# Editing a nanobody against tomato ribonuclease LX

The target is intracellular ribonuclease LX (RNALX) from Solanum lycopersicum.

Target sequence: SQDFDFFYFVQQWPASYCDTRRSCCYPTTGKPDEDFSIHGLWPNYKDGKWPQNCDRESSLDESEFSDLISTMEKNWPSLACPSSDGLKFWSHEWLKHGTCSALNQHAYFQTALDFKTKSNLLQNLNNAGIKPRNGDYYGVESIKKAIEKGVGHTPFIECNVDSQGNHQLYQVYLCVDSSASKFIDCPIFPHGGKCGSKIEFPSFSTNDDHDEF

Starting nanobody, numbered sequentially along the chain: DVQLVESGGGLVQPGGSLRLSCVASGFTFSDYAMGWVRQAPGKGLEWVSDISSGGSTGYADSVKGRFAISRDNAKNTLYLQMNRLKPEDTAVYYCAKEYDSSGWYYPDAFDYAGQGTQVTVSS

Folding the sequences together gives this model.
């Protein structure tokens, strides 16, 4: 097994993935729900370094997590082009990160699904009056406080830029202890992806260029 | 078919300089942020530097003031000028591509296609 200090648990906002100049493709299972989706569960060291690809021969085996596939299609969709199912995305996340987690495949995916449910990000934001709405701006500190109130730990907020040049909420990072049992305060925050003081929280609008397919 | 081919490493004495290059293909280079990560023997991967599609740069504290990242979009090439090299800079250096067009990028093996380039700093 590999020693590591904690996990980043990373969720992304599909509308913010899709409204950049590069756009996106919906998975073959259809347009994702208007909700955060899982990006990944990533072993990390507290000094800012990380492991990856810890067992290059441990290929994804669907039979190990077949009972989770329907739930993962909903909560862990791929938005990469061209449209596909989630298997390539899940294989990438397993090979790069999951093999370093000291969890088997079923436990790895189940754990990430459980943490998405526990984080309850969309509801926590809604409880603070922060809702996906095109054209509205929210304070980044207000977003952090809303999530912290619900989860008990301060998140890291990563922004990206839509096709109009506006900064928007893209990914939320929470930290998980090395036994994958609970959220913890982050030993270190990731670099990059910095937000301004106010950002958009976009909805999946009918103006998305990919709705036509 | 993302390909990233690193070169320019070598053996150098402390205080010396090297310039790393990374030639990219299989994607529209100018649309993506690019970066350098490194891995010392027996250690985890470490972010070194990145540069946005618009040219904005970032550096790890351990290299700030000594390393300079740049890109030439016409040549699909990323560079890392490394000055005042220290033994602590010894590592394999990998070129990394933004996972999508939307922000910061953790290096991953999917879009990583090169073997990296070895930099060894010793007297």
């Amino acid at each position: 097994s590999q020693d590591f200090d904690f996990f980043y648990f990373v969720q992304q906002w599909p509308a913010s993935y899709c409204d950049t100049r590069r756009s996106c493709c919906y998975p073959t299972t259809g347009k994702p729900d208007e909700d955060f989706s899982i990006h990944g569960l990533w072993p990390n060291y507290k000094d800012g370094k990380w492991p990856q690809n810890c067992d290059r021969e441990s290929s994804l085996d669907e039979s190990e997590f077949s009972d989770l596939i329907s739930t993962m299609e909903k909560n862990w969709p791929s938005l990469a082009c061209p449209s596909s199912d989630g298997l390539k995305f899940w294989s990438h996340e397993w090979l790069k990160h999951g093999t370093c987690s000291a969890l088997n495949q079923h436990a790895y995916f189940q754990t990430a699904l459980d943490f998405k449910t526990k984080s309850n990000l969309l509801q926590n934001l809604n409880n603070a009056g922060i809702k996906p709405r095109n054209g509205d701006y929210y304070g980044v500190e207000s977003i952090k406080k809303a999530i912290e109130k619900g989860v008990g730990h301060t998140p890291f907020i990563e922004c990206n830029v839509d096709s109009q040049g506006n900064h928007q909420l893209y990914q939320v990072y929470l930290c998980v202890d090395s036994s994958a049992s609970k959220f913890i305060d982050c030993p270190i925050f990731p670099h990059g992806g910095k937000c301004g003081s106010k950002i958009e929280f976009p909805s999946f609008s009918t103006n998305d260029d990919h709705d036509e397919f | 078919d993302v390909q990233l081919v690193e070169s320019g490493g070598g053996l150098v004495q402390p205080g010396g300089s090297l310039r790393l290059s990374c030639v990219a293909s299989g994607f529209t280079f100018s649309d993506y942020a690019m970066g350098w990560v490194r891995q010392a023997p027996g250690k985890g991967l470490e972010w070194v530097s990145d540069i946005s599609s618009g040219g904005s740069t970032g550096y790890a504290d351990s290299v700030k003031g000594r390393f300079a990242i740049s890109r030439d979009n016409a040549k699909n090439t990323l560079y890392l000028q490394m000055n005042r090299l220290k033994p602590e800079d010894t590592a394999v250096y990998y070129c990394a591509k933004e996972y999508d067009s939307s922000g910061w990028y953790y290096p991953d093996a999917f879009d990583y296609a090169g073997q990296g380039t070895q930099v060894t700093v010793s007297s």

All structures and binding outcomes below are computed predictions, not measurements.

## Y106M, P107Y and D108F

The Y106M, P107Y, D108F variant is predicted to engage the target far less strongly than the starting nanobody, which remains the reference, or best design so far. Originally, binder Y106 rests against target Y173 and P190, while binder P107 lies on target W50 and hydrogen-bonds through its backbone to target K96. Binder D108 only grazes the target. The edited design has no reliable pose, perhaps because losing proline and adding bulky rings reshapes the loop.

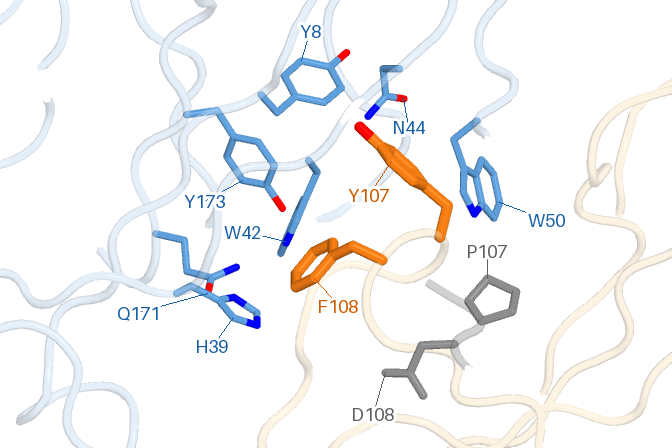
D108F and P107Y near target H39, W42 and W50, with the old binder overlaid on the new pose, old side chains gray, new ones orange and target residues blue. Dashes in these pictures mark polar contacts in a single prediction; the discussion ignores those that don't recur across predictions.

## D31S and Y112V

D31S with Y112V probably makes no difference to predicted binding. Binder position 31 loses its backbone hydrogen bond to target R22, and the valine only brushes target Q52, so that bond appears dispensable. Neither edit is kept.

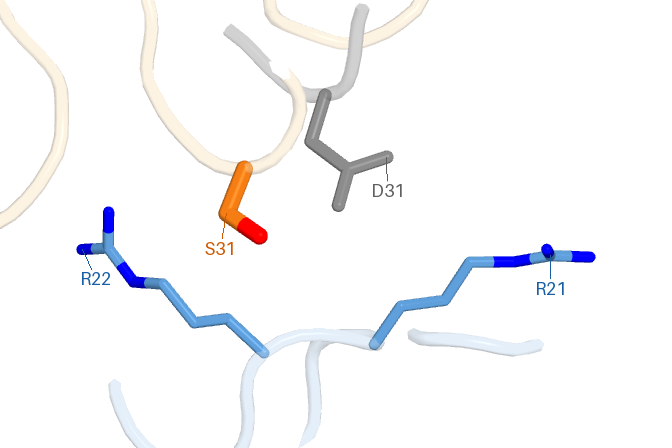
D31S beside target R21 and R22.

## Y32Q, S101E and F110T

The computed outcome of Y32Q, S101E and F110T is essentially no change in engagement. The pose shifts, and the glutamine gives up the tyrosine's packing against target R22. In exchange, the glutamate meets target Y17 and bonds through its backbone to target Y170, while the threonine hydrogen-bonds to target Q52 and K96. Gains and losses may cancel, and the reference stands.

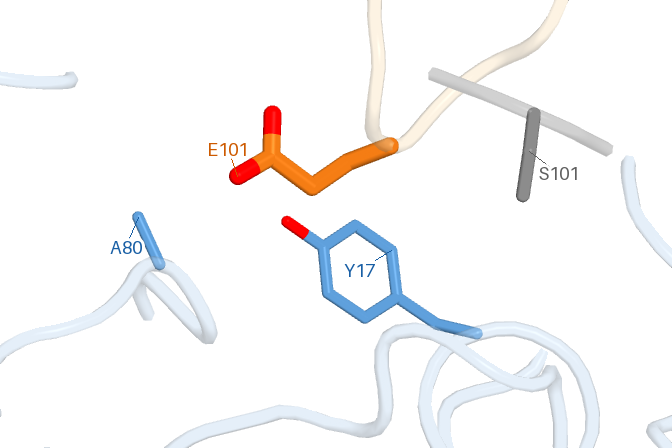
S101E near target Y17 and A80, with the old binder overlaid on the new pose.

## D31S, Y99F and Y112I

With D31S, Y99F and Y112I, the prediction is that the nanobody binds better. Binder F99 keeps the contact with target H92 and adds target F89, a helical patch that plausibly suits an aromatic ring. The serine lets go of target R22, and the isoleucine lightly touches target Q52. No edit can be credited alone, and all three enter the new reference.

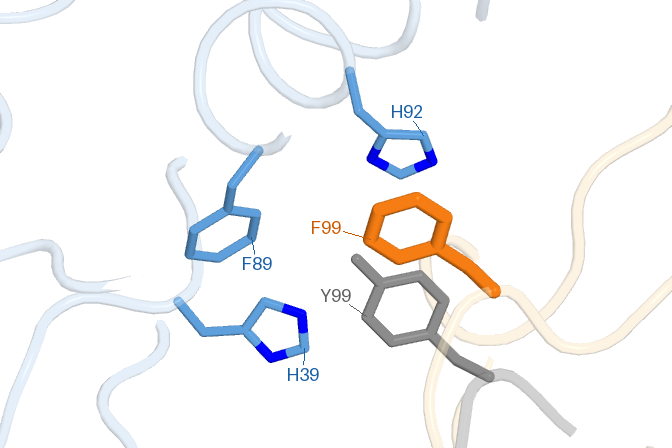
Y99F among target H39, F89 and H92.

## A33Y and F99Y

It seems from the prediction that the A33Y, F99Y variant binds slightly more strongly than the reference. Binder position 33 has no stable contact before or after, and the restored tyrosine retains target H92 but loses target F89. The contacts do not explain the gain, though they suggest that phenylalanine is unnecessary. Both edits carry forward.

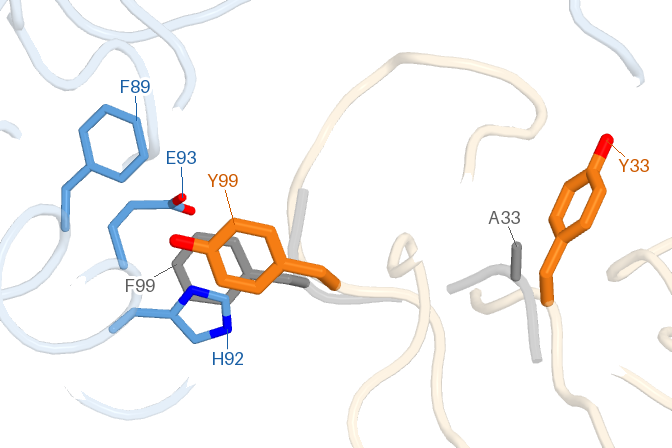
F99Y and A33Y, shown with target F89, H92 and E93.

## Y106V and I112N

The Y106V, I112N variant shows far poorer predicted binding and is discarded. No dependable pose emerges, although in the reference binder Y106 has no lasting contact and binder I112 only grazes target Q52. Lost contacts hardly explain the drop; the tyrosine may instead support the loop's shape.

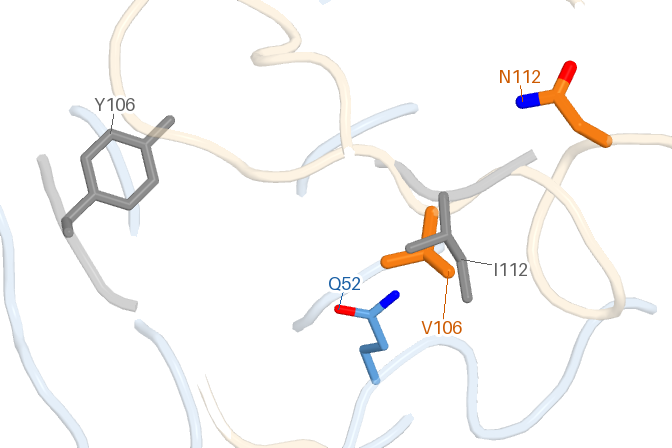
Y106V and I112N, shown with target Q52 and the old binder overlaid on the new pose.

## Y33A and W104Y

The Y33A, W104Y variant is predicted to engage the target slightly more strongly than the reference, and replaces it. Binder position 33 still makes no lasting contact. Where the tryptophan skims the target strand from E158 to N160, the tyrosine forms a backbone hydrogen bond to target E158 and lies against target G193. These contacts may help, but the two edits cannot be separated.

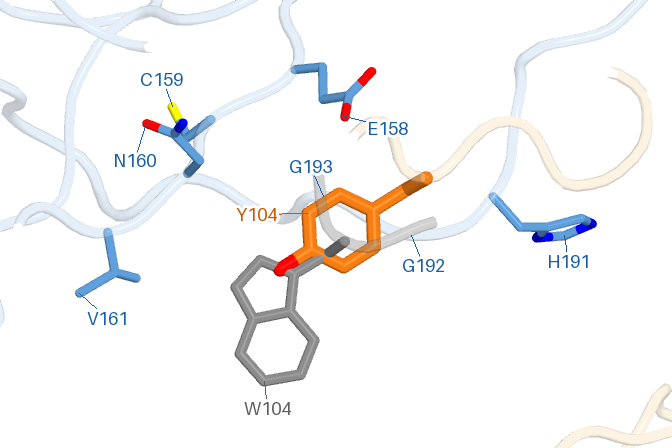
W104Y beside target E158, C159, N160 and G193.

## S52Y and Y104W

S52Y with Y104W probably leaves predicted binding unchanged. Binder position 52 has no stable partner either way. The tryptophan preserves the bond to target E158 and the contact with G193, adding packing on E158 and a hydrogen bond to the target C159 backbone. Either ring can apparently fit here, and the reference is retained.

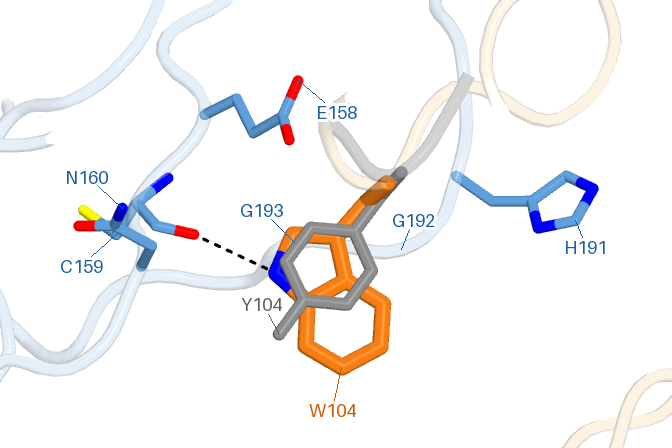
Y104W beside target E158, C159 and G193.

## S56Y and Y104W

The computed outcome of S56Y and Y104W is probably a loss of engagement. Binder position 56 makes no consistent contact before or after. This time the tryptophan rests on target G192 and G193 without the backbone bond to E158, whose absence may account for the likely decline. Neither edit is kept.

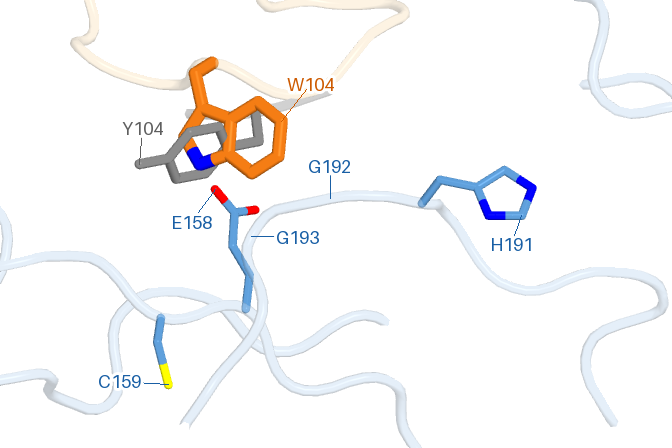
Y104W near target E158, G192 and G193.

## Y104W and Y105F

With Y104W and Y105F, the prediction is that the nanobody binds far worse. Binder position 104 releases target E158 and G193, and binder position 105 leaves target W42 and Y173. As the pose shifts, binder E98 loses its salt bridge to target R22, and binder P107 loses target W50 and K96. Since Y104W is tolerated alongside S52Y, the missing hydroxyl at 105 may matter, alone or in combination. The reference stands.

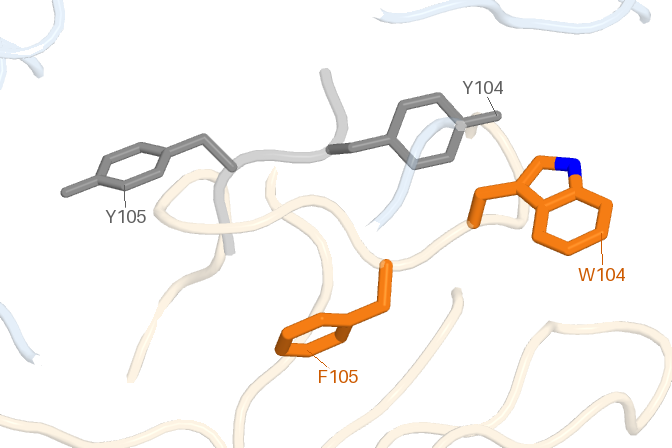
Y105F and Y104W, with the old binder overlaid on the new pose and no target residue near enough to draw.

## D100Y, S101D, G103S and Y104G

It seems from the prediction that the D100Y, S101D, G103S, Y104G variant binds more strongly than the reference. Whereas binder D100 only brushes the target, Y100 hydrogen-bonds to target Q12 and sits against target Y17 and H39, a site that plausibly suits a ring with a polar tip. Binder D101 makes only glancing contacts, and binder S103 gains packing against target N160. Binder G104 loses target G193 but keeps the backbone bond to E158, which needs no side chain. All four edits carry forward and share the credit.

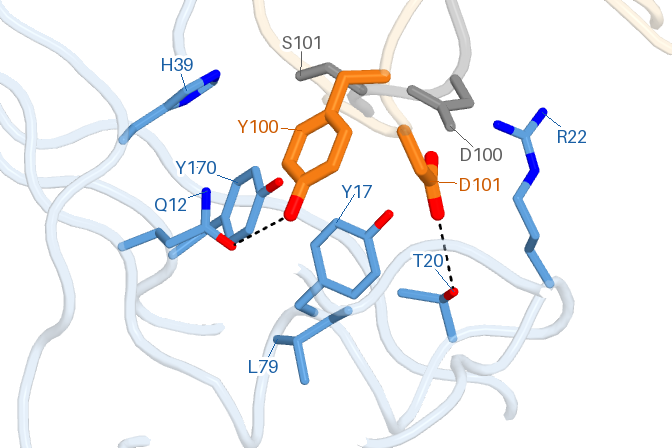
D100Y and S101D among target Q12, Y17, R22, H39 and Y170.

## D101G, S103G and Y105W

The D101G, S103G, Y105W variant shows essentially unchanged predicted binding. Binder G101 gains a backbone bond to target Y170, and the tryptophan lies on target P190 and H191, where tyrosine only skims H191. Against this, the packing on target N160 and the bond from binder G104 to target E158 disappear. The exchange appears even, and the edits are not adopted.

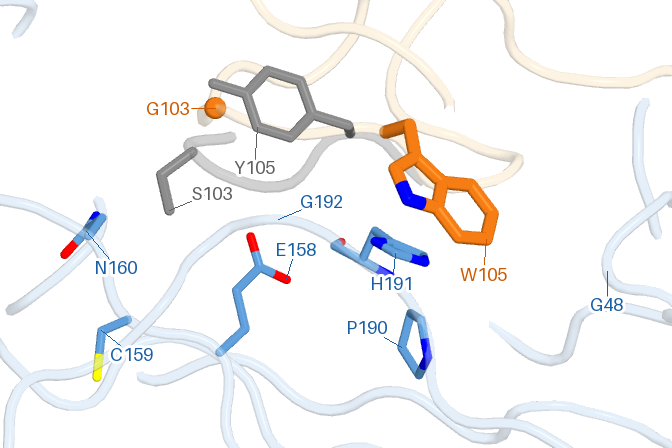
Y105W and S103G near target E158, N160, P190 and H191.

## D101S and G104Y

The D101S, G104Y variant is expected to engage the target about as strongly as the reference. Binder position 101 remains loosely in contact, while the tyrosine keeps the backbone bond to target E158 and adds target G192 and G193. Binder Y100 also gains bonds to target R22 and C81. The extra contacts bring no evident benefit, so the reference remains.

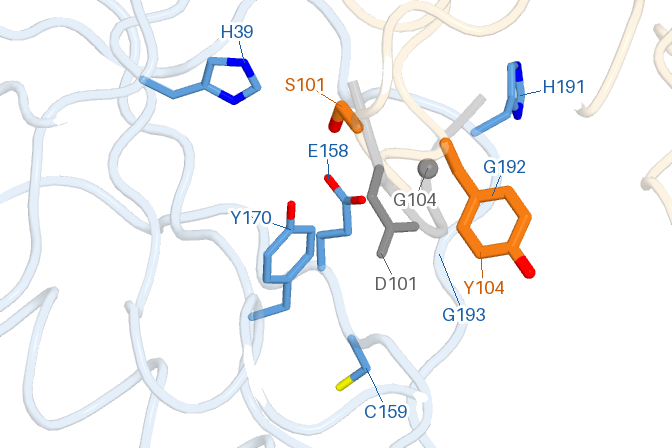
D101S and G104Y with target H39, E158, Y170, G192 and G193.

## S31E and G104Y

S31E with G104Y is predicted to impair binding and is not kept. The glutamate, like the serine, merely grazes target R22, and the tyrosine retains the backbone bond while resting on target E158 and N160. Elsewhere, binder Y100 and D101 gain bonds, but binder D108 loses its packing on target H39, and binder D111 its hydrogen bond to target H92. These losses may outweigh the gains.

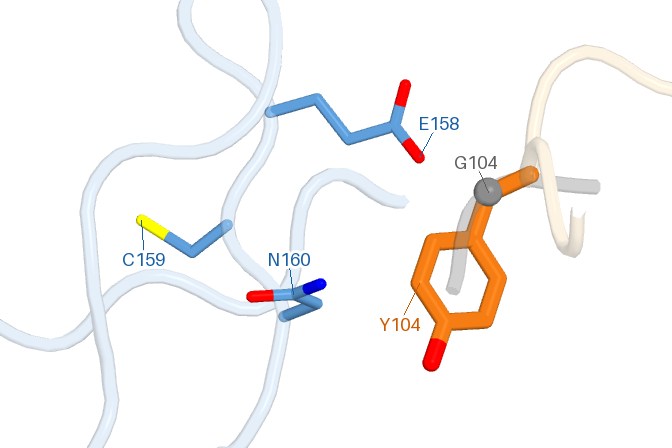
G104Y beside target E158, C159 and N160.

## Y106Q and D111H

The computed outcome of Y106Q and D111H is a large loss of engagement, with no trustworthy pose. In the reference, binder D111 touches and hydrogen-bonds to target H92 and forms a salt bridge with target K96. Histidine removes the negative charge, a plausible cause, although replacing binder Y106 may contribute despite its lack of stable contacts. Both edits are dropped.

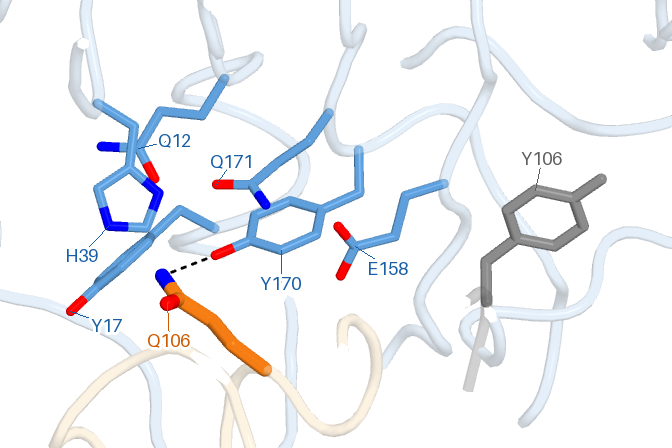
Y106Q near target Q12, Y17, H39 and Y170, with the old binder overlaid on the new pose.

## S103G, Y105W and Y106S

With S103G, Y105W and Y106S, the prediction is that the nanobody binds worse. In a shifted pose, binder G103 bonds to target Y170, binder W105 reaches target E158, G192 and G193, and binder S106 meets target W42 and Y173. However, binder G104, P107 and D108 lose their hydrogen bonds to target E158, K96 and H39, respectively. The new contacts apparently fail to compensate, and the reference stands.

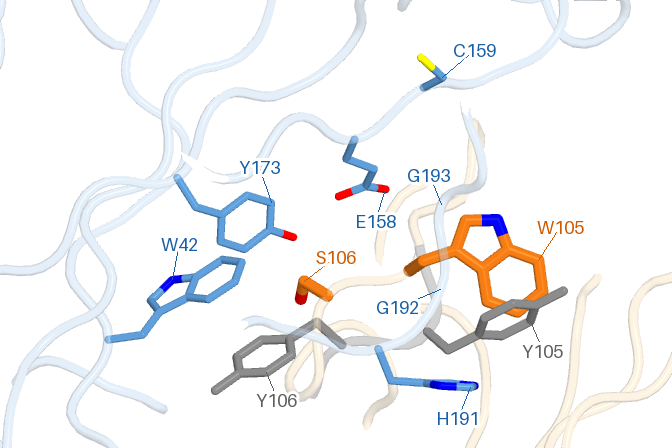
Y105W and Y106S near target W42, E158, Y173, G192 and G193.

## The final design and what the target favors

The best design is the one produced by D100Y, S101D, G103S and Y104G. It differs from the starting nanobody by D31S, D100Y, S101D, G103S, W104G and Y112I, and is predicted to bind far better, with moderate confidence in its interface.

Final sequence: DVQLVESGGGLVQPGGSLRLSCVASGFTFSSYAMGWVRQAPGKGLEWVSDISSGGSTGYADSVKGRFAISRDNAKNTLYLQMNRLKPEDTAVYYCAKEYYDSSGYYPDAFDIAGQGTQVTVSS

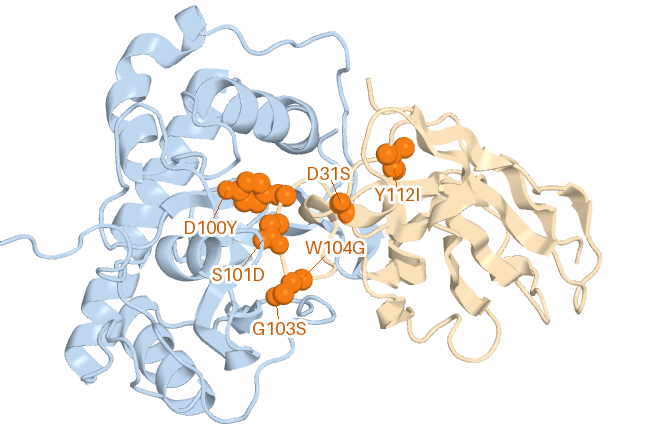
The whole final complex, with the target pale blue, the binder pale orange and side chains that differ from the start as orange spheres.

The predictions favor a nanobody that grips with both its framework and its long loop. Binder V37, L45, W47 and P107 provide nonpolar surface around target W50. Aromatic rings suit binder position 99, against target H92, and position 100, where tyrosine reaches target Q12, Y17 and H39. Acidic side chains supply polar anchors: binder E98 pairs with target R22, binder D108 with target H39 and H97 despite the nearby target E93, and binder D111 with target H92 and K96. Binder S103 lies against target N160, and glycine suffices at binder position 104, whose bond to target E158 comes from the backbone.

The predictions disfavor most remodelling of binder positions 105 to 108, and the design lacking the charge at 111. Every design that replaces binder Y106 fares worse, though always alongside other edits, so that tyrosine is best retained. Added contacts alone do not ensure better predicted binding, especially when existing bonds to target H39, H92 or K96 are lost.